Reshaping a nanobody against a yippee-like protein from grasses

The target is a yippee-like protein from the grass family, Poaceae, and the sequence used here may be just one domain of it. The binding site spans helix, loop and strand, mixing charged and polar side chains with a few hydrophobic ones.

Target sequence: MGRLFLVTLPPTGDIIYRCKHCDTHLAYATDIISKTFRCKHGKAYLFDNIVNVNVGDKDDRMMTTGLHTVCDIFCVACGSILGWKYLAAFDKSQKYKEGKFILER

Starting nanobody, 124 residues: DVQLVESGGGLVQPGGSLRLSCAYSGSISSNYLVDWYRQAPGKERELVAGILLRPTRRADSTNYADSVKGRFTISRDSAKNTVYLQMNSLKPEDTAVYYCNAKDVSIPDGPNYWGQGTQVTVSS

Numbering runs sequentially along each chain rather than following an antibody scheme. All structures and effects on binding here are computed estimates, and none has been tested by experiment.

One part of the site runs from the target's Thr30 through Thr36, with Asp48 nearby. Another includes Lys92, Ser93, Lys95, Tyr96 and Lys100. Each round makes replacements in the nanobody and compares the result with the running best, initially the starting design.

Round 1 combines Arg57Ile in CDR2 with Ser106Tyr in CDR3, and the pair is computed to be highly unfavorable. Arg57 donates a hydrogen bond to the target's Thr30, which isoleucine cannot do. Ser106 only grazes the target's Ile33, Ser34 and Thr36, where tyrosine might need more room. The variant has no reliable modeled pose, so neither explanation can be checked.

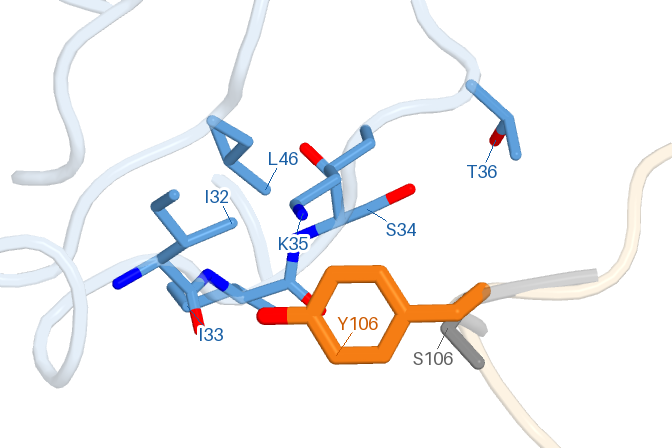
Ser106Tyr, overlaid on the earlier pose near target Ile33, Ser34 and Thr36, with the old side chain gray, the new one orange and target residues blue. Here and below, any dashes link polar atoms that lie close in one sampled model; some don't hold up in repeat predictions, and the text doesn't count them.

Round 2 tries Leu52Trp in CDR2 and Pro108Ser in CDR3, which together underperform badly in silico. Leu52 rests against the target's Ile33, and Pro108 against its Thr36. Tryptophan adds considerable bulk, while serine gives up proline's rigidity and nonpolar ring. Either could explain why the nanobody is no longer placed with confidence.

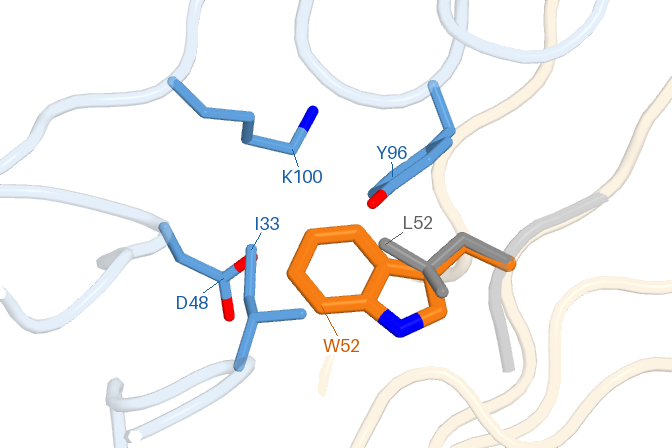
Leu52Trp, overlaid on the earlier pose beside target Ile33, Asp48, Tyr96 and Lys100.

In round 3, Asn31Val in CDR1 joins Arg57Leu, and the result is far inferior by the score. Asn31 only brushes the target's Ile32 and Ile33, while Arg57 supplies the hydrogen bond to Thr30. Both polar side chains become hydrocarbons and the pose turns uncertain, with no way to divide the blame.

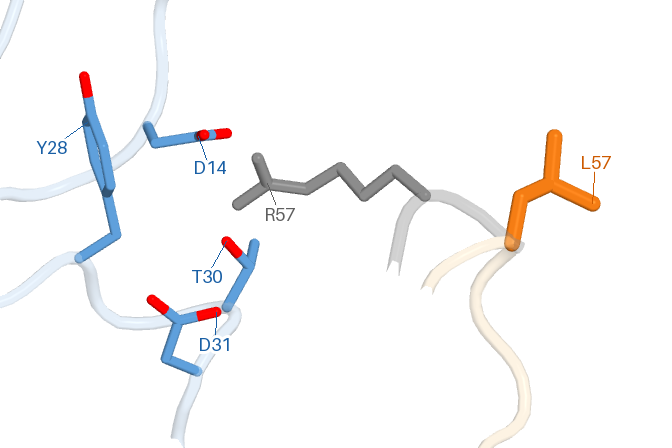
Arg57Leu, overlaid on the earlier pose near target Asp14, Tyr28, Thr30 and Asp31.

Round 4 makes a single CDR2 replacement, Arg58Tyr, which is computed to be unfavorable. Arg58 forms a salt bridge with the target's Asp31. A neutral tyrosine cannot reproduce that pairing, and its large ring may fit poorly, though no dependable pose is available to show it.

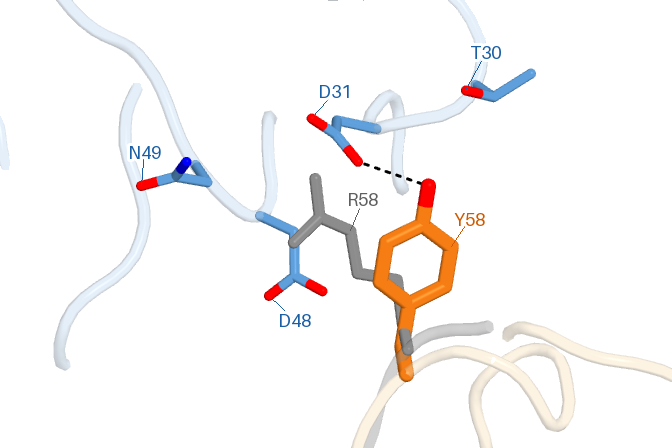
Arg58Tyr near target Thr30, Asp31, Asp48 and Asn49.

Leu52Phe and Ser106Asn come together in round 5 and underperform by a wide margin in silico. An aromatic ring replaces the leucine lying against the target's Ile33, and a larger amide replaces the serine near Ser34. Crowding is plausible at either spot, but the modeled pose is too uncertain to say.

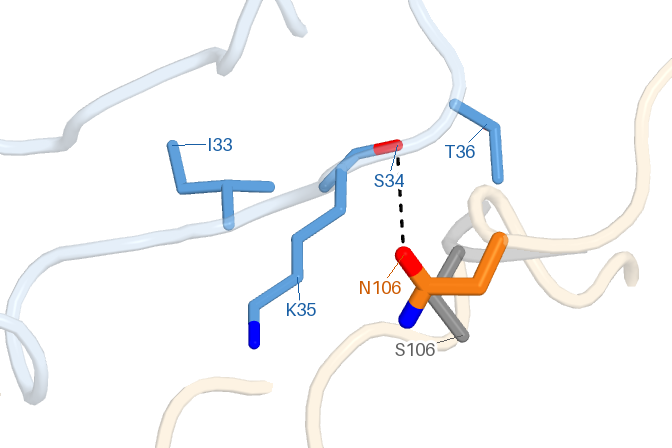
Ser106Asn beside target Ile33, Ser34, Lys35 and Thr36.

Round 6 tests Arg57Asn, which is about level by the score and is not carried forward. The shorter Asn57 makes no consistent contact with the target, but the nanobody's Arg58 takes over hydrogen bonding to Thr30. Arg54 meanwhile loses its packing against the target's Asp48. The bond from position 57 appears dispensable, so its loss alone is a weak explanation for rounds 1 and 3.

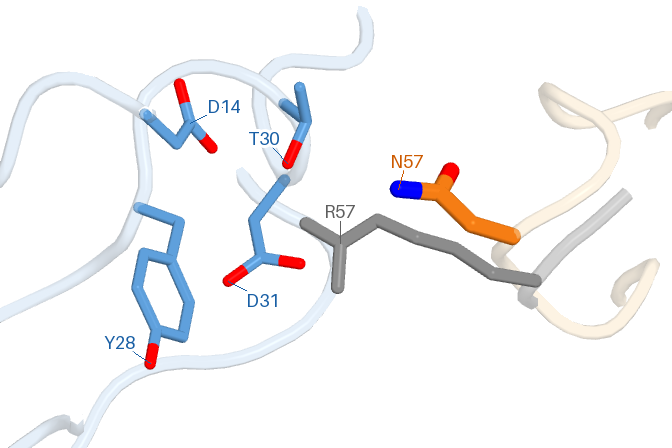
Arg57Asn near target Asp14, Tyr28, Thr30 and Asp31.

Leu52Met, the replacement in round 7, is computed to be strongly unfavorable. Methionine is hydrophobic and close to leucine in size, yet a design that packed Leu52 against the target's Ile33 now lacks a credible pose. This suggests that the position depends on leucine's particular branched shape.

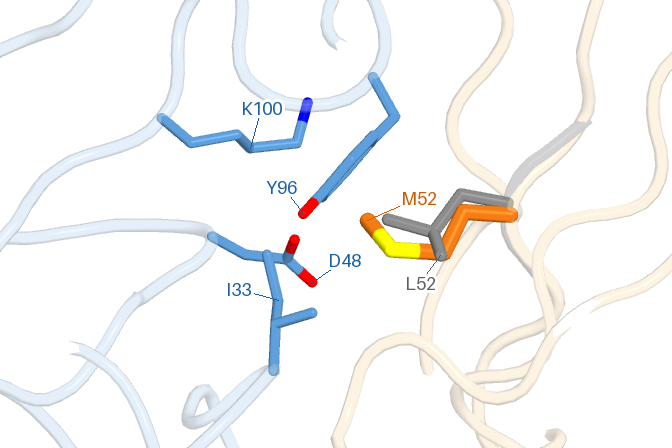
Leu52Met among target Ile33, Asp48, Tyr96 and Lys100.

Round 8 pairs Arg57His with Arg58His and performs about the same in silico, leaving the running best unchanged. His57 gives up the bond to the target's Thr30. His58 trades the salt bridge for a hydrogen bond to Asp31, and also packs against Thr30 and bonds to its backbone. Arg54 again stops packing against Asp48. Position 58 can apparently manage without a full positive charge if well-placed hydrogen bonds compensate, perhaps easier for compact histidine than for tyrosine.

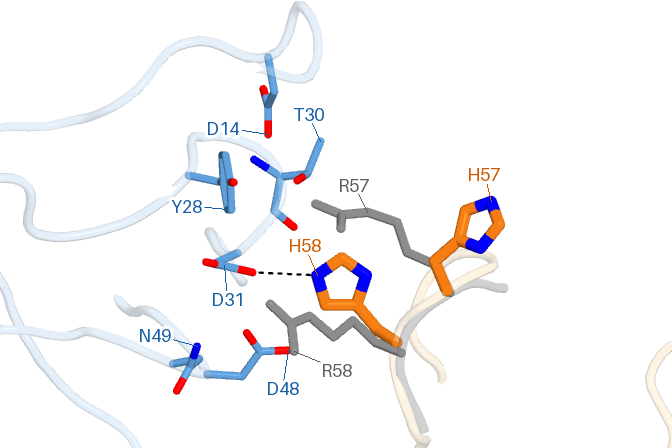
Arg57His and Arg58His near target Thr30, Asp31 and Asp48.

With Ser106Thr and Pro108Leu, round 9 is greatly inferior by the score. Threonine adds a branch close to the backbone near the target's Ser34, and leucine replaces the proline ring resting on Thr36. Either might alter the shape of CDR3, and no trustworthy pose emerges.

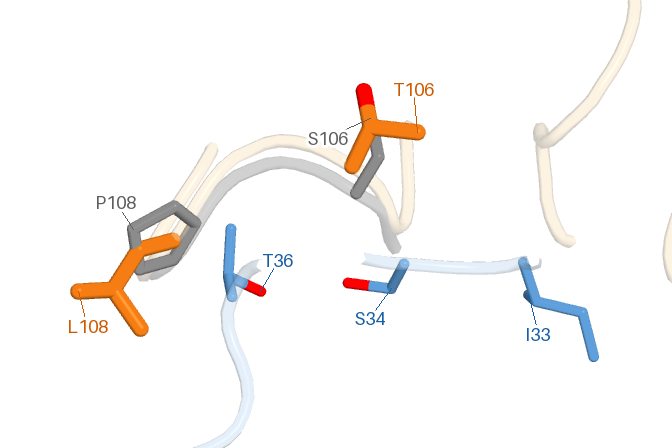
Ser106Thr and Pro108Leu beside target Ile33, Ser34 and Thr36.

Round 10 turns to CDR1 with Leu33Met, which underperforms severely in silico. The nanobody's Leu33 packs against the target's Tyr96, a good hydrophobic match. With the longer, more flexible methionine, the model cannot settle on a binding position. Shape seems to matter here as well as hydrophobicity.

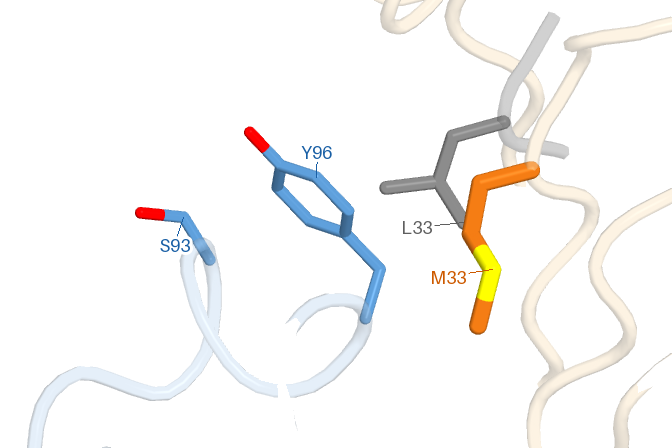
Leu33Met near target Ser93 and Tyr96.

In round 11, Ser106Leu plus Pro108Asn is computed to be very unfavorable. The small serine by the target's Ser34 becomes bulky and nonpolar, while the proline against Thr36 becomes polar. The pose is again unreliable, and the two effects cannot be separated.

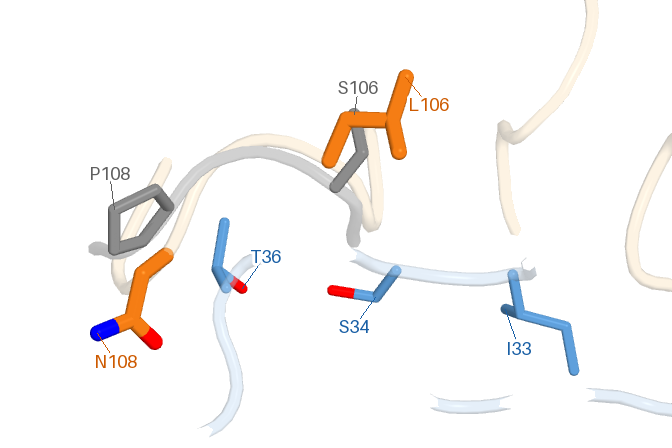
Ser106Leu and Pro108Asn beside target Ile33, Ser34 and Thr36.

Round 12 combines Arg54Ala in CDR2 with Ser106Thr and is far inferior by the score. Arg54 forms a salt bridge with the target's Asp48, packs against Asp48 and Ile33, and hydrogen bonds to the backbone of Ile32. Alanine lacks the charge and reach for this work. That could explain the loss of a convincing pose, but Ser106Thr also appears in round 9 and may contribute.

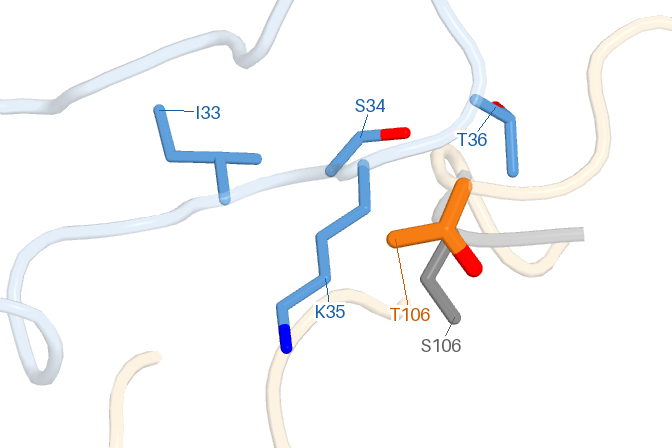
Ser106Thr, overlaid on the earlier pose beside target Ile33, Ser34, Lys35 and Thr36.

Round 13 brings Asn31Trp in CDR1 and Lys103Arg in CDR3, and the pair outperforms the starting design in silico, becoming the running best. Where asparagine made only glancing contact, Trp31 packs against the target's Asp31, Ile32, Ile33 and Asp48 and hydrogen bonds to the Ile32 backbone. Its broad ring and NH group suit a surface offering both hydrocarbon and exposed backbone. Arg103 turns lysine's faint contact with the target's Ser93 into a hydrogen bond to that residue's backbone. Either replacement, or both, may drive the gain.

The surroundings adjust too. The nanobody's Leu52 and Arg54 stop packing against Ile33, and Arg57 loses its bond to Thr30. Arg58 gains a salt bridge to Asp48, and framework Leu47 packs against the target's Lys95. Arg54 also ends up close to the target's Lys100, a possible repulsion.

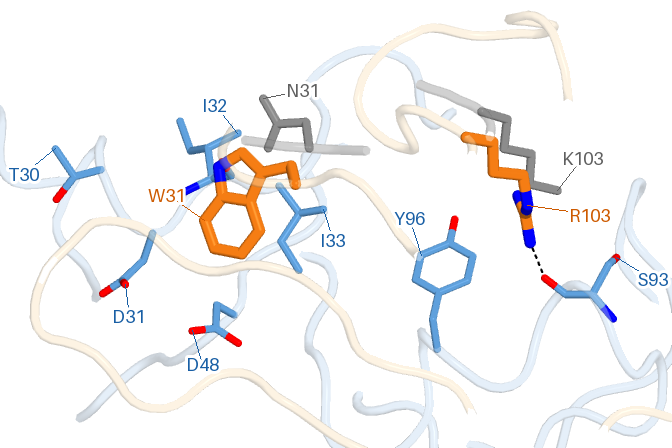
Asn31Trp and Lys103Arg with target Asp31, Ile32, Ile33, Asp48 and Ser93.

Pro108Lys, in round 14, is computed to be favorable and joins the running best. Lys108 packs against the target's Thr36 as proline did, presumably through its hydrocarbon stem. In the framework, Asn63 takes over from Leu47 against the target's Lys95. These contacts do not clearly explain the gain, but proline is evidently not required in this version of the loop.

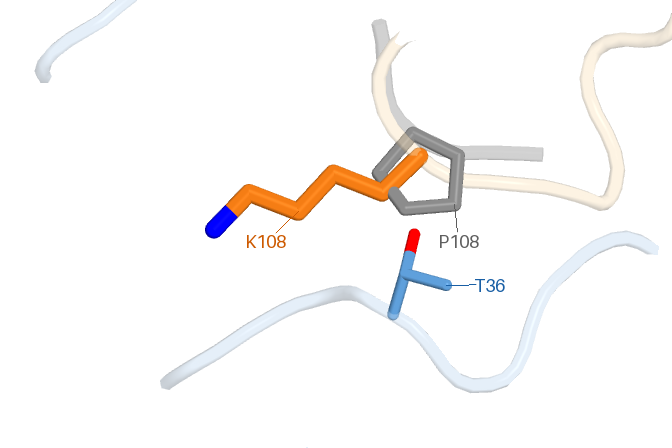
Pro108Lys beside target Thr36.

Round 15 tries Ser106Glu with Lys108Val, which underperforms the running best heavily in silico. By now the backbone of Ser106 hydrogen bonds to the target's Ser34, and Lys108 rests on Thr36. A larger, charged glutamate or a short, branched valine might disturb this arrangement, and the variant has no well-defined pose.

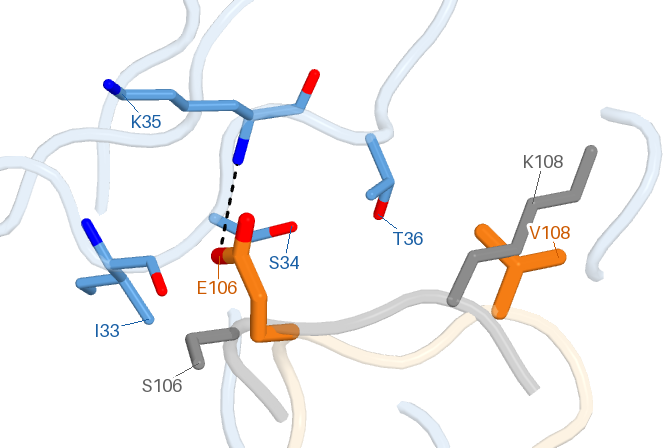
Ser106Glu and Lys108Val near target Ile33, Ser34, Lys35 and Thr36.

In round 16, Leu33Met with Leu52Val is much inferior by the score. Leu33 still lies against the target's Tyr96, whereas Leu52 now only skims Ile33, Tyr96 and Lys100. No reliable pose results. Leu33Met was damaging by itself in round 10, so this says little about valine at 52.

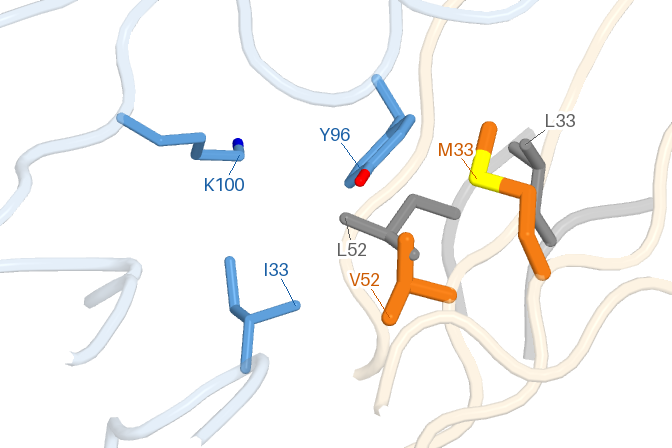
Leu52Val and Leu33Met near target Ile33, Tyr96 and Lys100.

Round 17 makes two CDR2 replacements, Leu53Phe and Thr56Arg, and is superior by the score, so both enter the running best. Neither position has a lasting contact with the target before or after, and the target's Lys95 simply switches from Asn63 back to Leu47. An effect on loop shape is possible, but the contacts leave the gain unexplained.

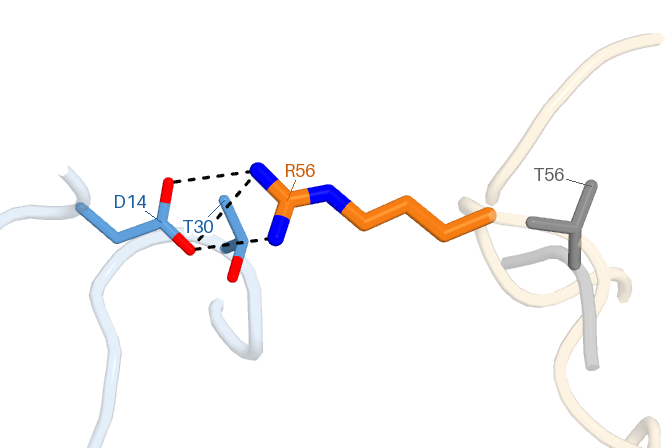
Thr56Arg with target Asp14 and Thr30.

Leu33Ile and Arg56Val make up round 18 and are computed to be unfavorable. Ile33 in the nanobody keeps the packing against the target's Tyr96, and Val56, like arginine, has no regular target contact. Isoleucine's different branching or the lost charge could matter, but the contacts do not show why.

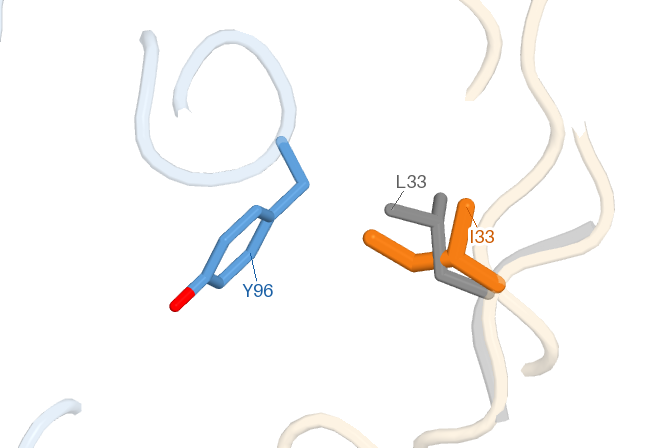
Leu33Ile beside target Tyr96.

The overall best is the round 17 design, carrying Asn31Trp, Leu53Phe, Thr56Arg, Lys103Arg and Pro108Lys. It far outperforms the start in silico, although its predicted interface is only moderately confident.

Final sequence: DVQLVESGGGLVQPGGSLRLSCAYSGSISSWYLVDWYRQAPGKERELVAGILFRPRRRADSTNYADSVKGRFTISRDSAKNTVYLQMNSLKPEDTAVYYCNARDVSIKDGPNYWGQGTQVTVSS

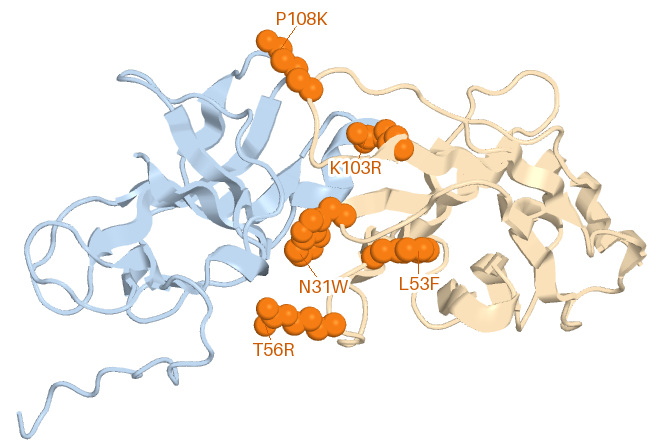
The final complex, with the target pale blue, the nanobody pale orange and side chains that differ from the start as orange spheres.

For this target, the predictions favor a broad aromatic side chain with a hydrogen bond donor at nanobody position 31, covering the target's Asp31 to Ile33. They favor Arg54 facing the target's Asp48 and Arg58 facing its Asp31, with histidine tolerated at 57 and 58 together. The target's Tyr96 takes hydrophobic packing from Leu33 and Val105, and its Ser93 backbone accepts a bond from Arg103. Ser106 bonds through its backbone to the target's Ser34, and lysine is preferred to proline against Thr36. The framework contributes too, with Arg45, Leu47 and Ser61 meeting the target's Lys92, Lys95 and Lys100, respectively. Phe53 and Arg56 are favored as a pair, for unclear reasons.

The clearest things to avoid in these models are methionine in place of Leu33 or Leu52, and tyrosine at 58. Replacing Arg54 with alanine or enlarging Ser106 also looks risky, although those changes were only tried alongside others.